Mutating a minibinder against a bacterial cofactor biosynthesis protein

A lysine on a short helical stretch, with a histidine and an arginine nearby, marks the site on this target, a bacterial dinitrogenase iron-molybdenum cofactor biosynthesis domain-containing protein. All structures and binding effects described here were computed, and none was measured.

Target: MKIAVTSQNRRNITEHAGKCRKFWIYDIEQNRISGRTLLELPIEQSFHQSPPQQAHPLDTVQVLIAGSMGPGLQQRLAAKGIIALVTAETDPDQAVAAYLQGTLSPRGVACTHDHGHDDAHPHAHDH

Starting binder: SLSRRELERVYDFMLDNWQEFRREYRRDGDGEGVFRIFRRNFGRNERELREMVRMFERWYRGYDD

A model of the two together, with the target as the first chain:
Amino acid sequence: MKIAVTSQNRRNITEHAGKCRKFWIYDIEQNRISGRTLLELPIEQSFHQSPPQQAHPLDTVQVLIAGSMGPGLQQRLAAKGIIALVTAETDPDQAVAAYLQGTLSPRGVACTHDHGHDDAHPHAHDH
Amino acid sequence: SLSRRELERVYDFMLDNWQEFRREYRRDGDGEGVFRIFRRNFGRNERELREMVRMFERWYRGYDD
């Protein structure tokens, strides 16, 4: 399994997934991180600059985690079977570990005012 | 004109500083604030700085959020 995390500065999870060119690609084996590599896209291959119907270098990942992402990109990723997650977590290793443990709270799930993973409430209305 | 590597540096700089770029572009609407940001941060001639401004404007306009 491969998990992509937006990391324009190579240190943190960064915002604006559609414009991002740099991603940590985590290799997952037996529900554990086995390694990670930096993927750097050409400018013209950011999601913002590339057609949704065209093959994309990130088509091979199963999950994409970002600090922010618009609904158009979320729908584009969903059409390709890629799970799109938005998080307030800033450490890529911690976000991936939390995802694998089932404790990463997507910001849009509970967050639109609560940030809980369960549904105490959590709704959210834009998704 | 700018090399591919230099265009990548400019793109990354815009994304790292996007709030300042957006604020300046919204303020004046003509790209001169954006031009001044590039001039202040890149030692290039005016033609190359205008190329950076055009890159910013294409980047700003073509937006899925």

The 65-residue starting binder, the initial lead, met the target through helix 1, helix 3 and the loop following it. Every mutation below is in the binder.

1. R4E, E8M and D12N altered helix 1. R4 had grazed target P42, and E8 had lain against target R21 and I43, near E40. D12 had hydrogen-bonded to target Q8 and formed salt bridges with R21 and K22. The predicted effect was reduced engagement. No reliable placement emerged, perhaps because asparagine lacks the charge for those bridges.

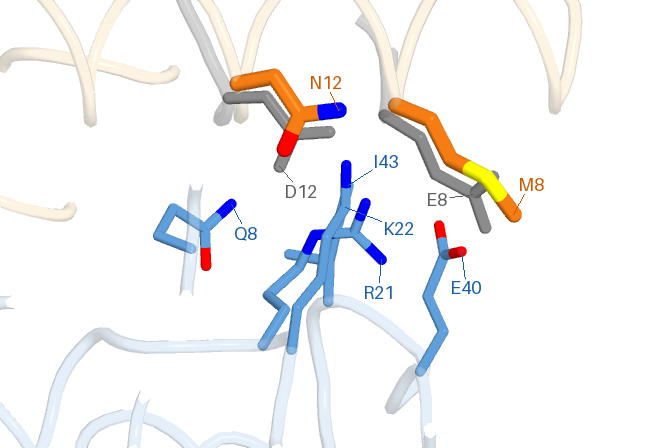
E8M and D12N overlaid on the lead's pose near target R21, K22 and I43, with old side chains gray, new ones orange and target residues blue. Only one of the repeated predictions is pictured each time, with dashes for its possible hydrogen bonds; the discussion ignores those that don't recur across predictions.

2. L7I changed a residue that brushed target I43, and D12I replaced the salt-bridging aspartate. The binder was now predicted to bind less readily. Its position became uncertain; isoleucine offers neither charge nor hydrogen bonds to target R21 and K22.

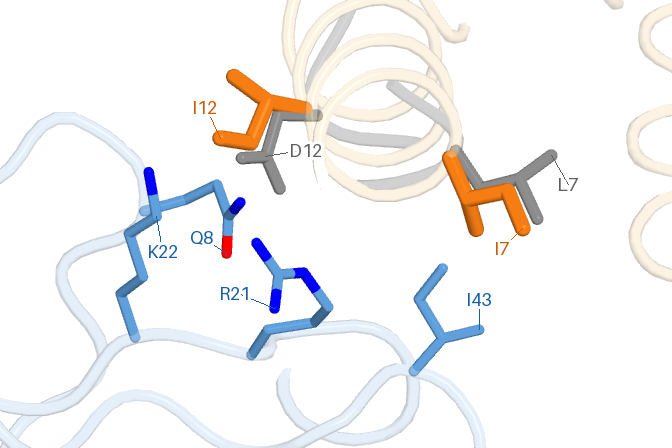
D12I and L7I overlaid near target R21, K22 and I43.

3. D12S came with D16A, whose original aspartate only skimmed target Q8. Predicted binding worsened, and the model could not settle on a pose. Serine can hydrogen-bond, so polarity alone may be insufficient at position 12.

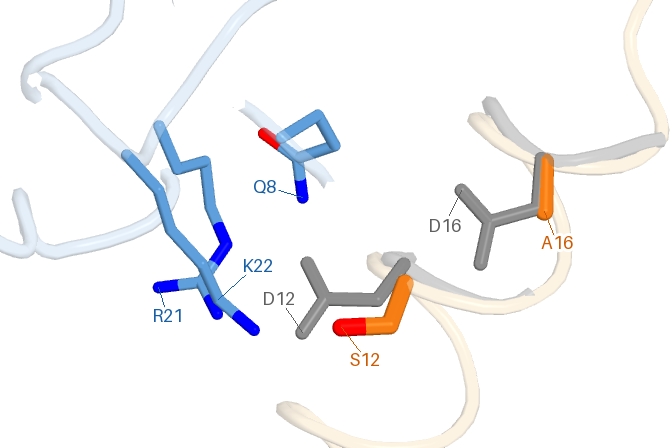
D12S and D16A overlaid near target Q8, R21 and K22.

4. L15T, W59Y and G62D were combined. L15 had rested against target Q8, H16 and K19, W59 against K19, and the backbones of W59 and G62 had hydrogen-bonded to target H48. Modelling suggested looser binding, with no dependable pose. Added polarity may have suited this patch poorly.

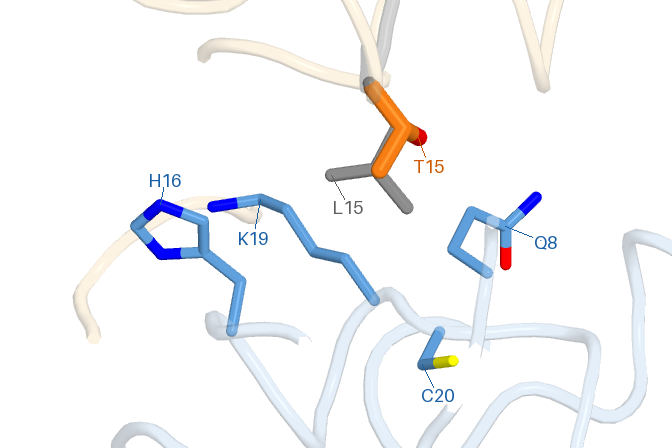
L15T overlaid near target Q8, H16 and K19.

5. Y11I replaced a tyrosine that hydrogen-bonded to the target K19 backbone and leaned on K19, R21 and I43; M55P replaced a methionine grazing target I43. Owing to the pair, the predicted complex weakened. Its geometry was unresolved. Isoleucine lacks the hydroxyl, and proline could have disrupted helix 3.

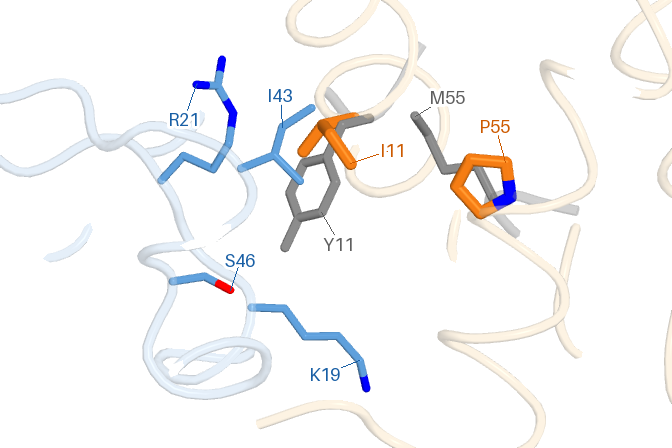
Y11I and M55P overlaid near target K19, R21 and I43.

6. D12Q and L15F revisited the salt bridges and neighbouring packing, while R58V changed a residue just reaching target Q49. Predicted engagement fell, and no trustworthy arrangement appeared. Glutamine is uncharged, and phenylalanine may have crowded position 15.

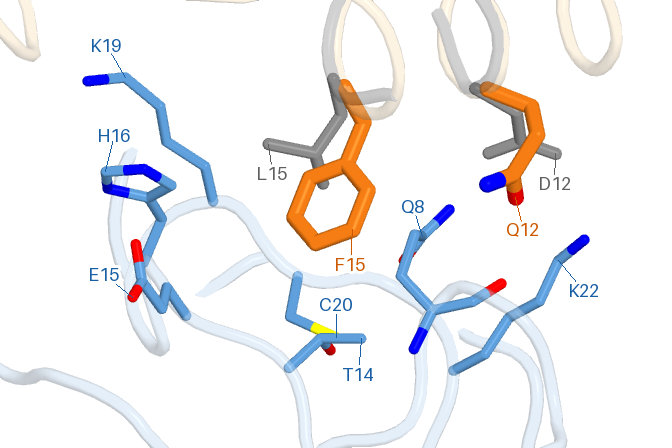
L15F and D12Q overlaid near target Q8, H16, K19 and K22.

7. E8L, W18N and G62H changed the residues against target R21 and I43, H16, and H48, respectively; W18 had both stacked against and hydrogen-bonded to H16. This variant was expected to bind less readily. It could not be placed reliably, possibly from losing the acid beside target R21 or the ring beside H16.

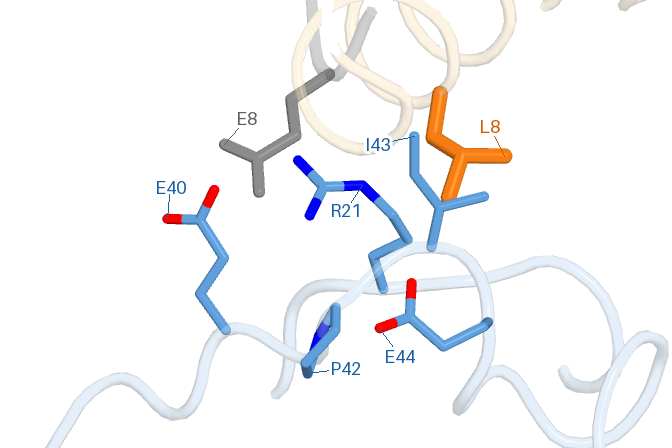
E8L overlaid near target R21, E40 and I43.

8. R4D, D12L and W59E changed residues that had met target P42, the R21–K22 pair and K19, respectively. Computed binding worsened, leaving the pose in doubt. An acid beside target K19 might seem attractive, but tryptophan had supplied packing, probably along the lysine's hydrocarbon stem.

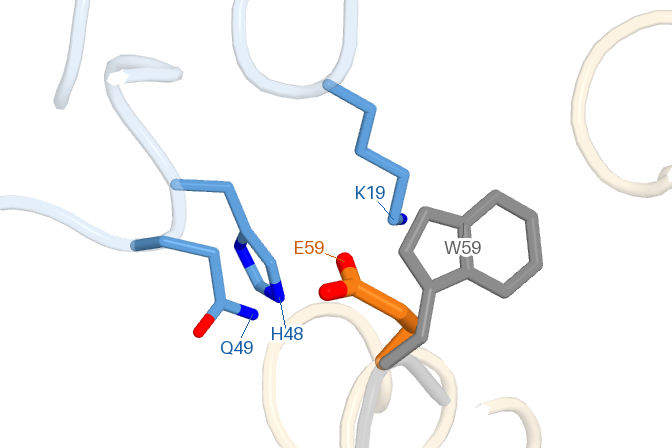
W59E overlaid near target K19, H48 and Q49.

9. Y11D and W59D replaced two aromatics lying against target K19. The model suggested looser binding and offered no credible placement. Short acids presumably could not replace the nonpolar surface around that lysine.

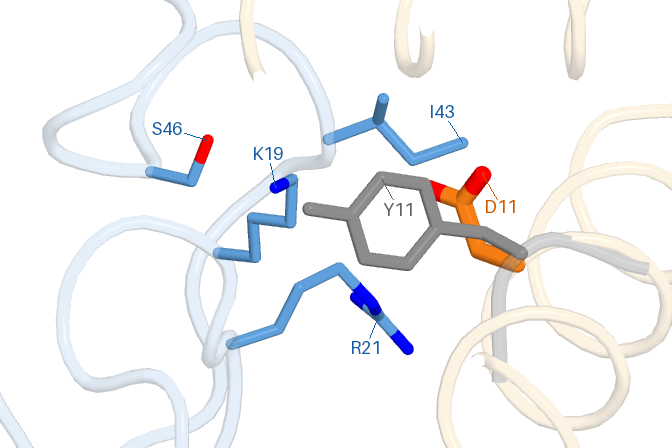
Y11D overlaid near target K19, R21 and I43.

10. W18F, Q19N and G62V followed. W18 had engaged target H16, Q19 had no lasting contact, and G62 had bonded to target H48. Together they strengthened the predicted complex, making this the current lead. The pose shifted: F18 still touched target H16 without a hydrogen bond, N19 and V62 made no stable contact, and binder W59 lost its bond to target H48. These contacts do not explain the gain.

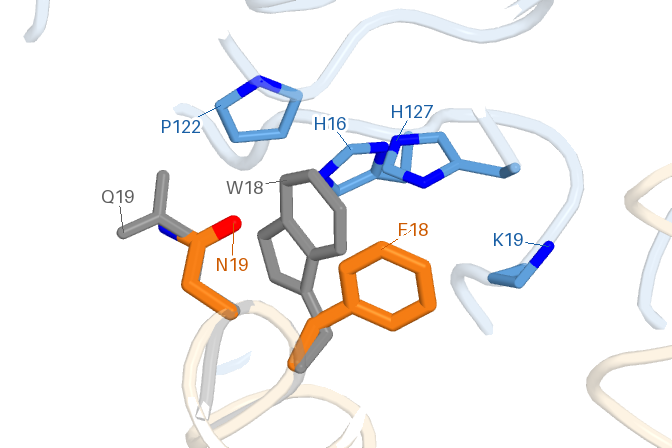
W18F and Q19N near target H16 and K19, with the old binder overlaid on the new pose.

11. F18H, Y63Q and D64R changed the ring against target H16, a loop tyrosine now skimming target H48, and an aspartate without steady contacts. Predicted engagement dropped below the current lead's. H18 hydrogen-bonded to target H16, Q63 brushed target K19 and H48, and R64 brushed target P71 and D114. The pose moved and binder L15 lost target H16, so the added bond apparently did not compensate.

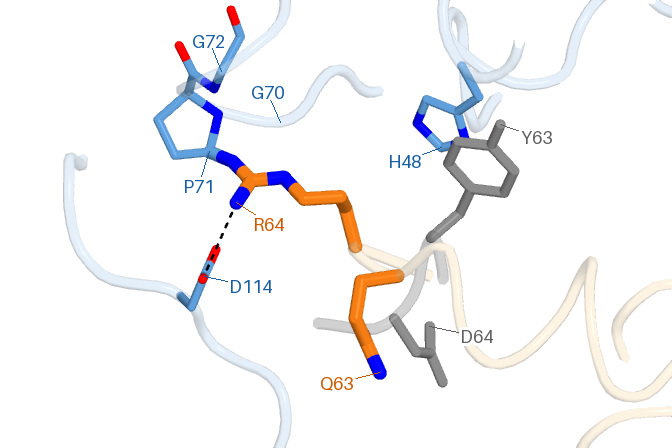
D64R and Y63Q near target H48, P71 and D114, with the old binder overlaid on the new pose.

12. E6A, L15V and D16L came next. E6 had no steady partner, L15 touched target Q8, H16, K19 and C20, and D16 grazed target Q8. The binder was predicted to bind more readily and became the current lead. In a shifted pose, A6 stayed uninvolved, V15 kept all its partners except H16, and L16 settled against target Q8 and N9. Binder N19 gained hydrogen bonds to target E15 and H16; the smaller valine may have made room.

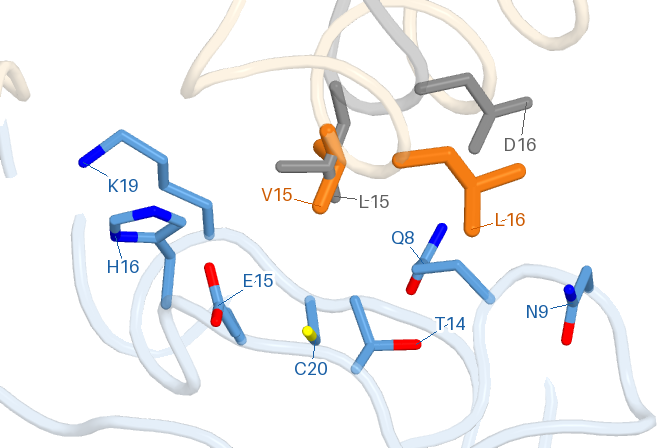
L15V and D16L near target Q8, N9, H16 and K19.

13. N19M replaced that hydrogen-bonding asparagine, and R22Y an arginine brushing target H16. Predicted binding worsened. Neither new residue held a contact, and as the pose shifted, binder V15 lost target C20 while the V62 backbone bonded to target H48. Losing the amide's bonds was the likeliest cost.

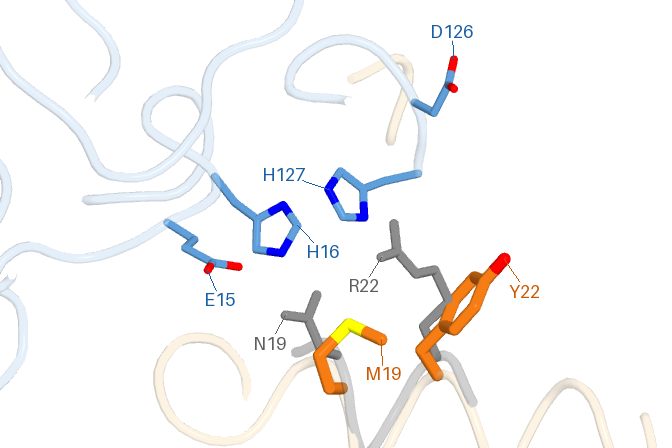
N19M and R22Y near target E15 and H16.

14. D12Y, F18Y and N19H changed the salt-bridging aspartate, the ring against target H16 and K19, and the amide bonded to target E15 and H16. Modelling suggested much looser binding, with no reliable pose. Losing the charge at position 12 again offers an explanation, though all three side chains also grew.

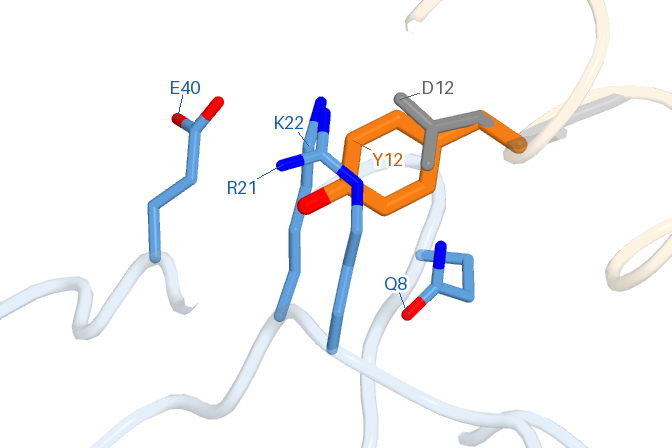
D12Y overlaid near target Q8, R21 and K22.

15. R4W, E8D and L16V were tried together. R4 by now formed a salt bridge with target E44, E8 lay against target R21 and I43, and L16 against target Q8 and N9. The predicted complex weakened sharply and its arrangement became uncertain. Tryptophan cannot form that bridge, and the two shorter side chains may have fallen short of their partners.

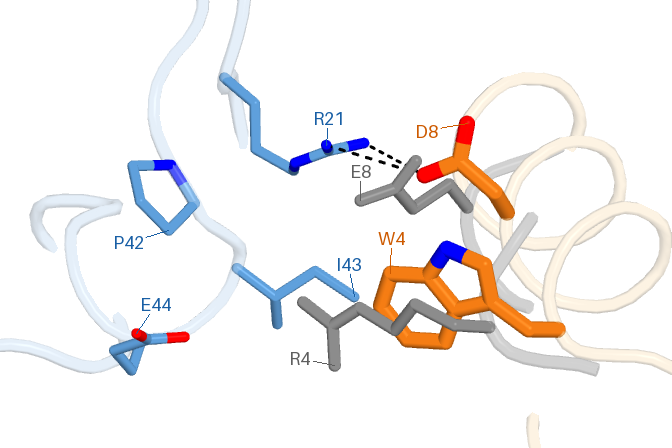
E8D and R4W near target R21, I43 and E44.

16. W59M replaced the tryptophan against target K19, and Y63G a tyrosine that touched target H48 and bonded through its backbone to target K19. Predicted engagement improved greatly, giving a new current lead. M59 and G63 preserved the K19 contacts. Binder V62 now rested against target H48, and D64 touched and hydrogen-bonded to target H16, although V15 lost target C20. Less bulk and a flexible glycine probably let the tail settle closer.

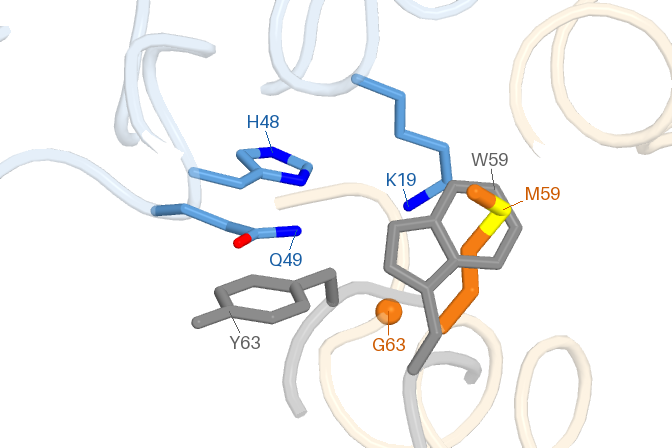
Y63G and W59M near target K19, H48 and Q49.

17. E8S, Y11V and G63N changed both helix 1 residues against target R21 and I43, plus the glycine bonded to target K19. The variant was predicted to bind far less readily and could not be positioned with confidence. Lost packing, the missing tyrosine hydroxyl or a stiffer tail could each have contributed.

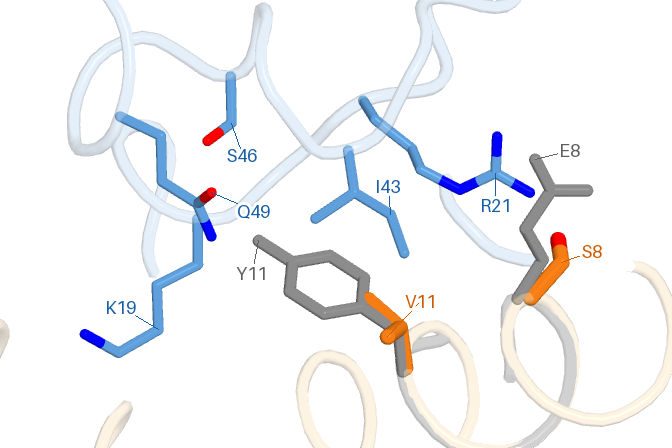
Y11V and E8S overlaid near target K19, R21 and I43.

The best design was variant 16, combining the mutations of variants 10, 12 and 16. It was predicted to bind far better than the start, with a confidently modelled interface.

Final binder: SLSRRALERVYDFMVLNFNEFRREYRRDGDGEGVFRIFRRNFGRNERELREMVRMFERMYRVGDD

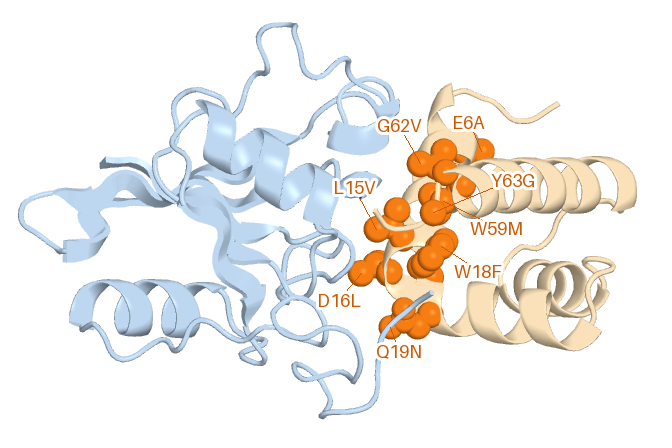
The final complex, with the target pale blue, the binder pale orange and side chains differing from the start as orange spheres.

Because mutations always came in groups, individual preferences remain inferences. The predictions favor a helix 1 with aspartate at 12 for target Q8, R21 and K22, tyrosine at 11 for target K19, R21 and I43, and glutamate at 8 beside it. Every variant altering any of these fared worse in the model. Arginine at 4 complements target E44, and asparagine at 19 bonds to target E15 and H16.

The predictions also favor moderately sized nonpolar side chains: binder V15, F18 and M59 around target K19, L16 against target Q8 and N9, and V62 against target H48. Glycine at 63 suits a tail in which binder D64 reaches target H16 and the D65 backbone bonds to target G72 and L73. They argue against neutralizing position 12, shortening positions 8 or 11, and replacing the packing around target K19 with acids.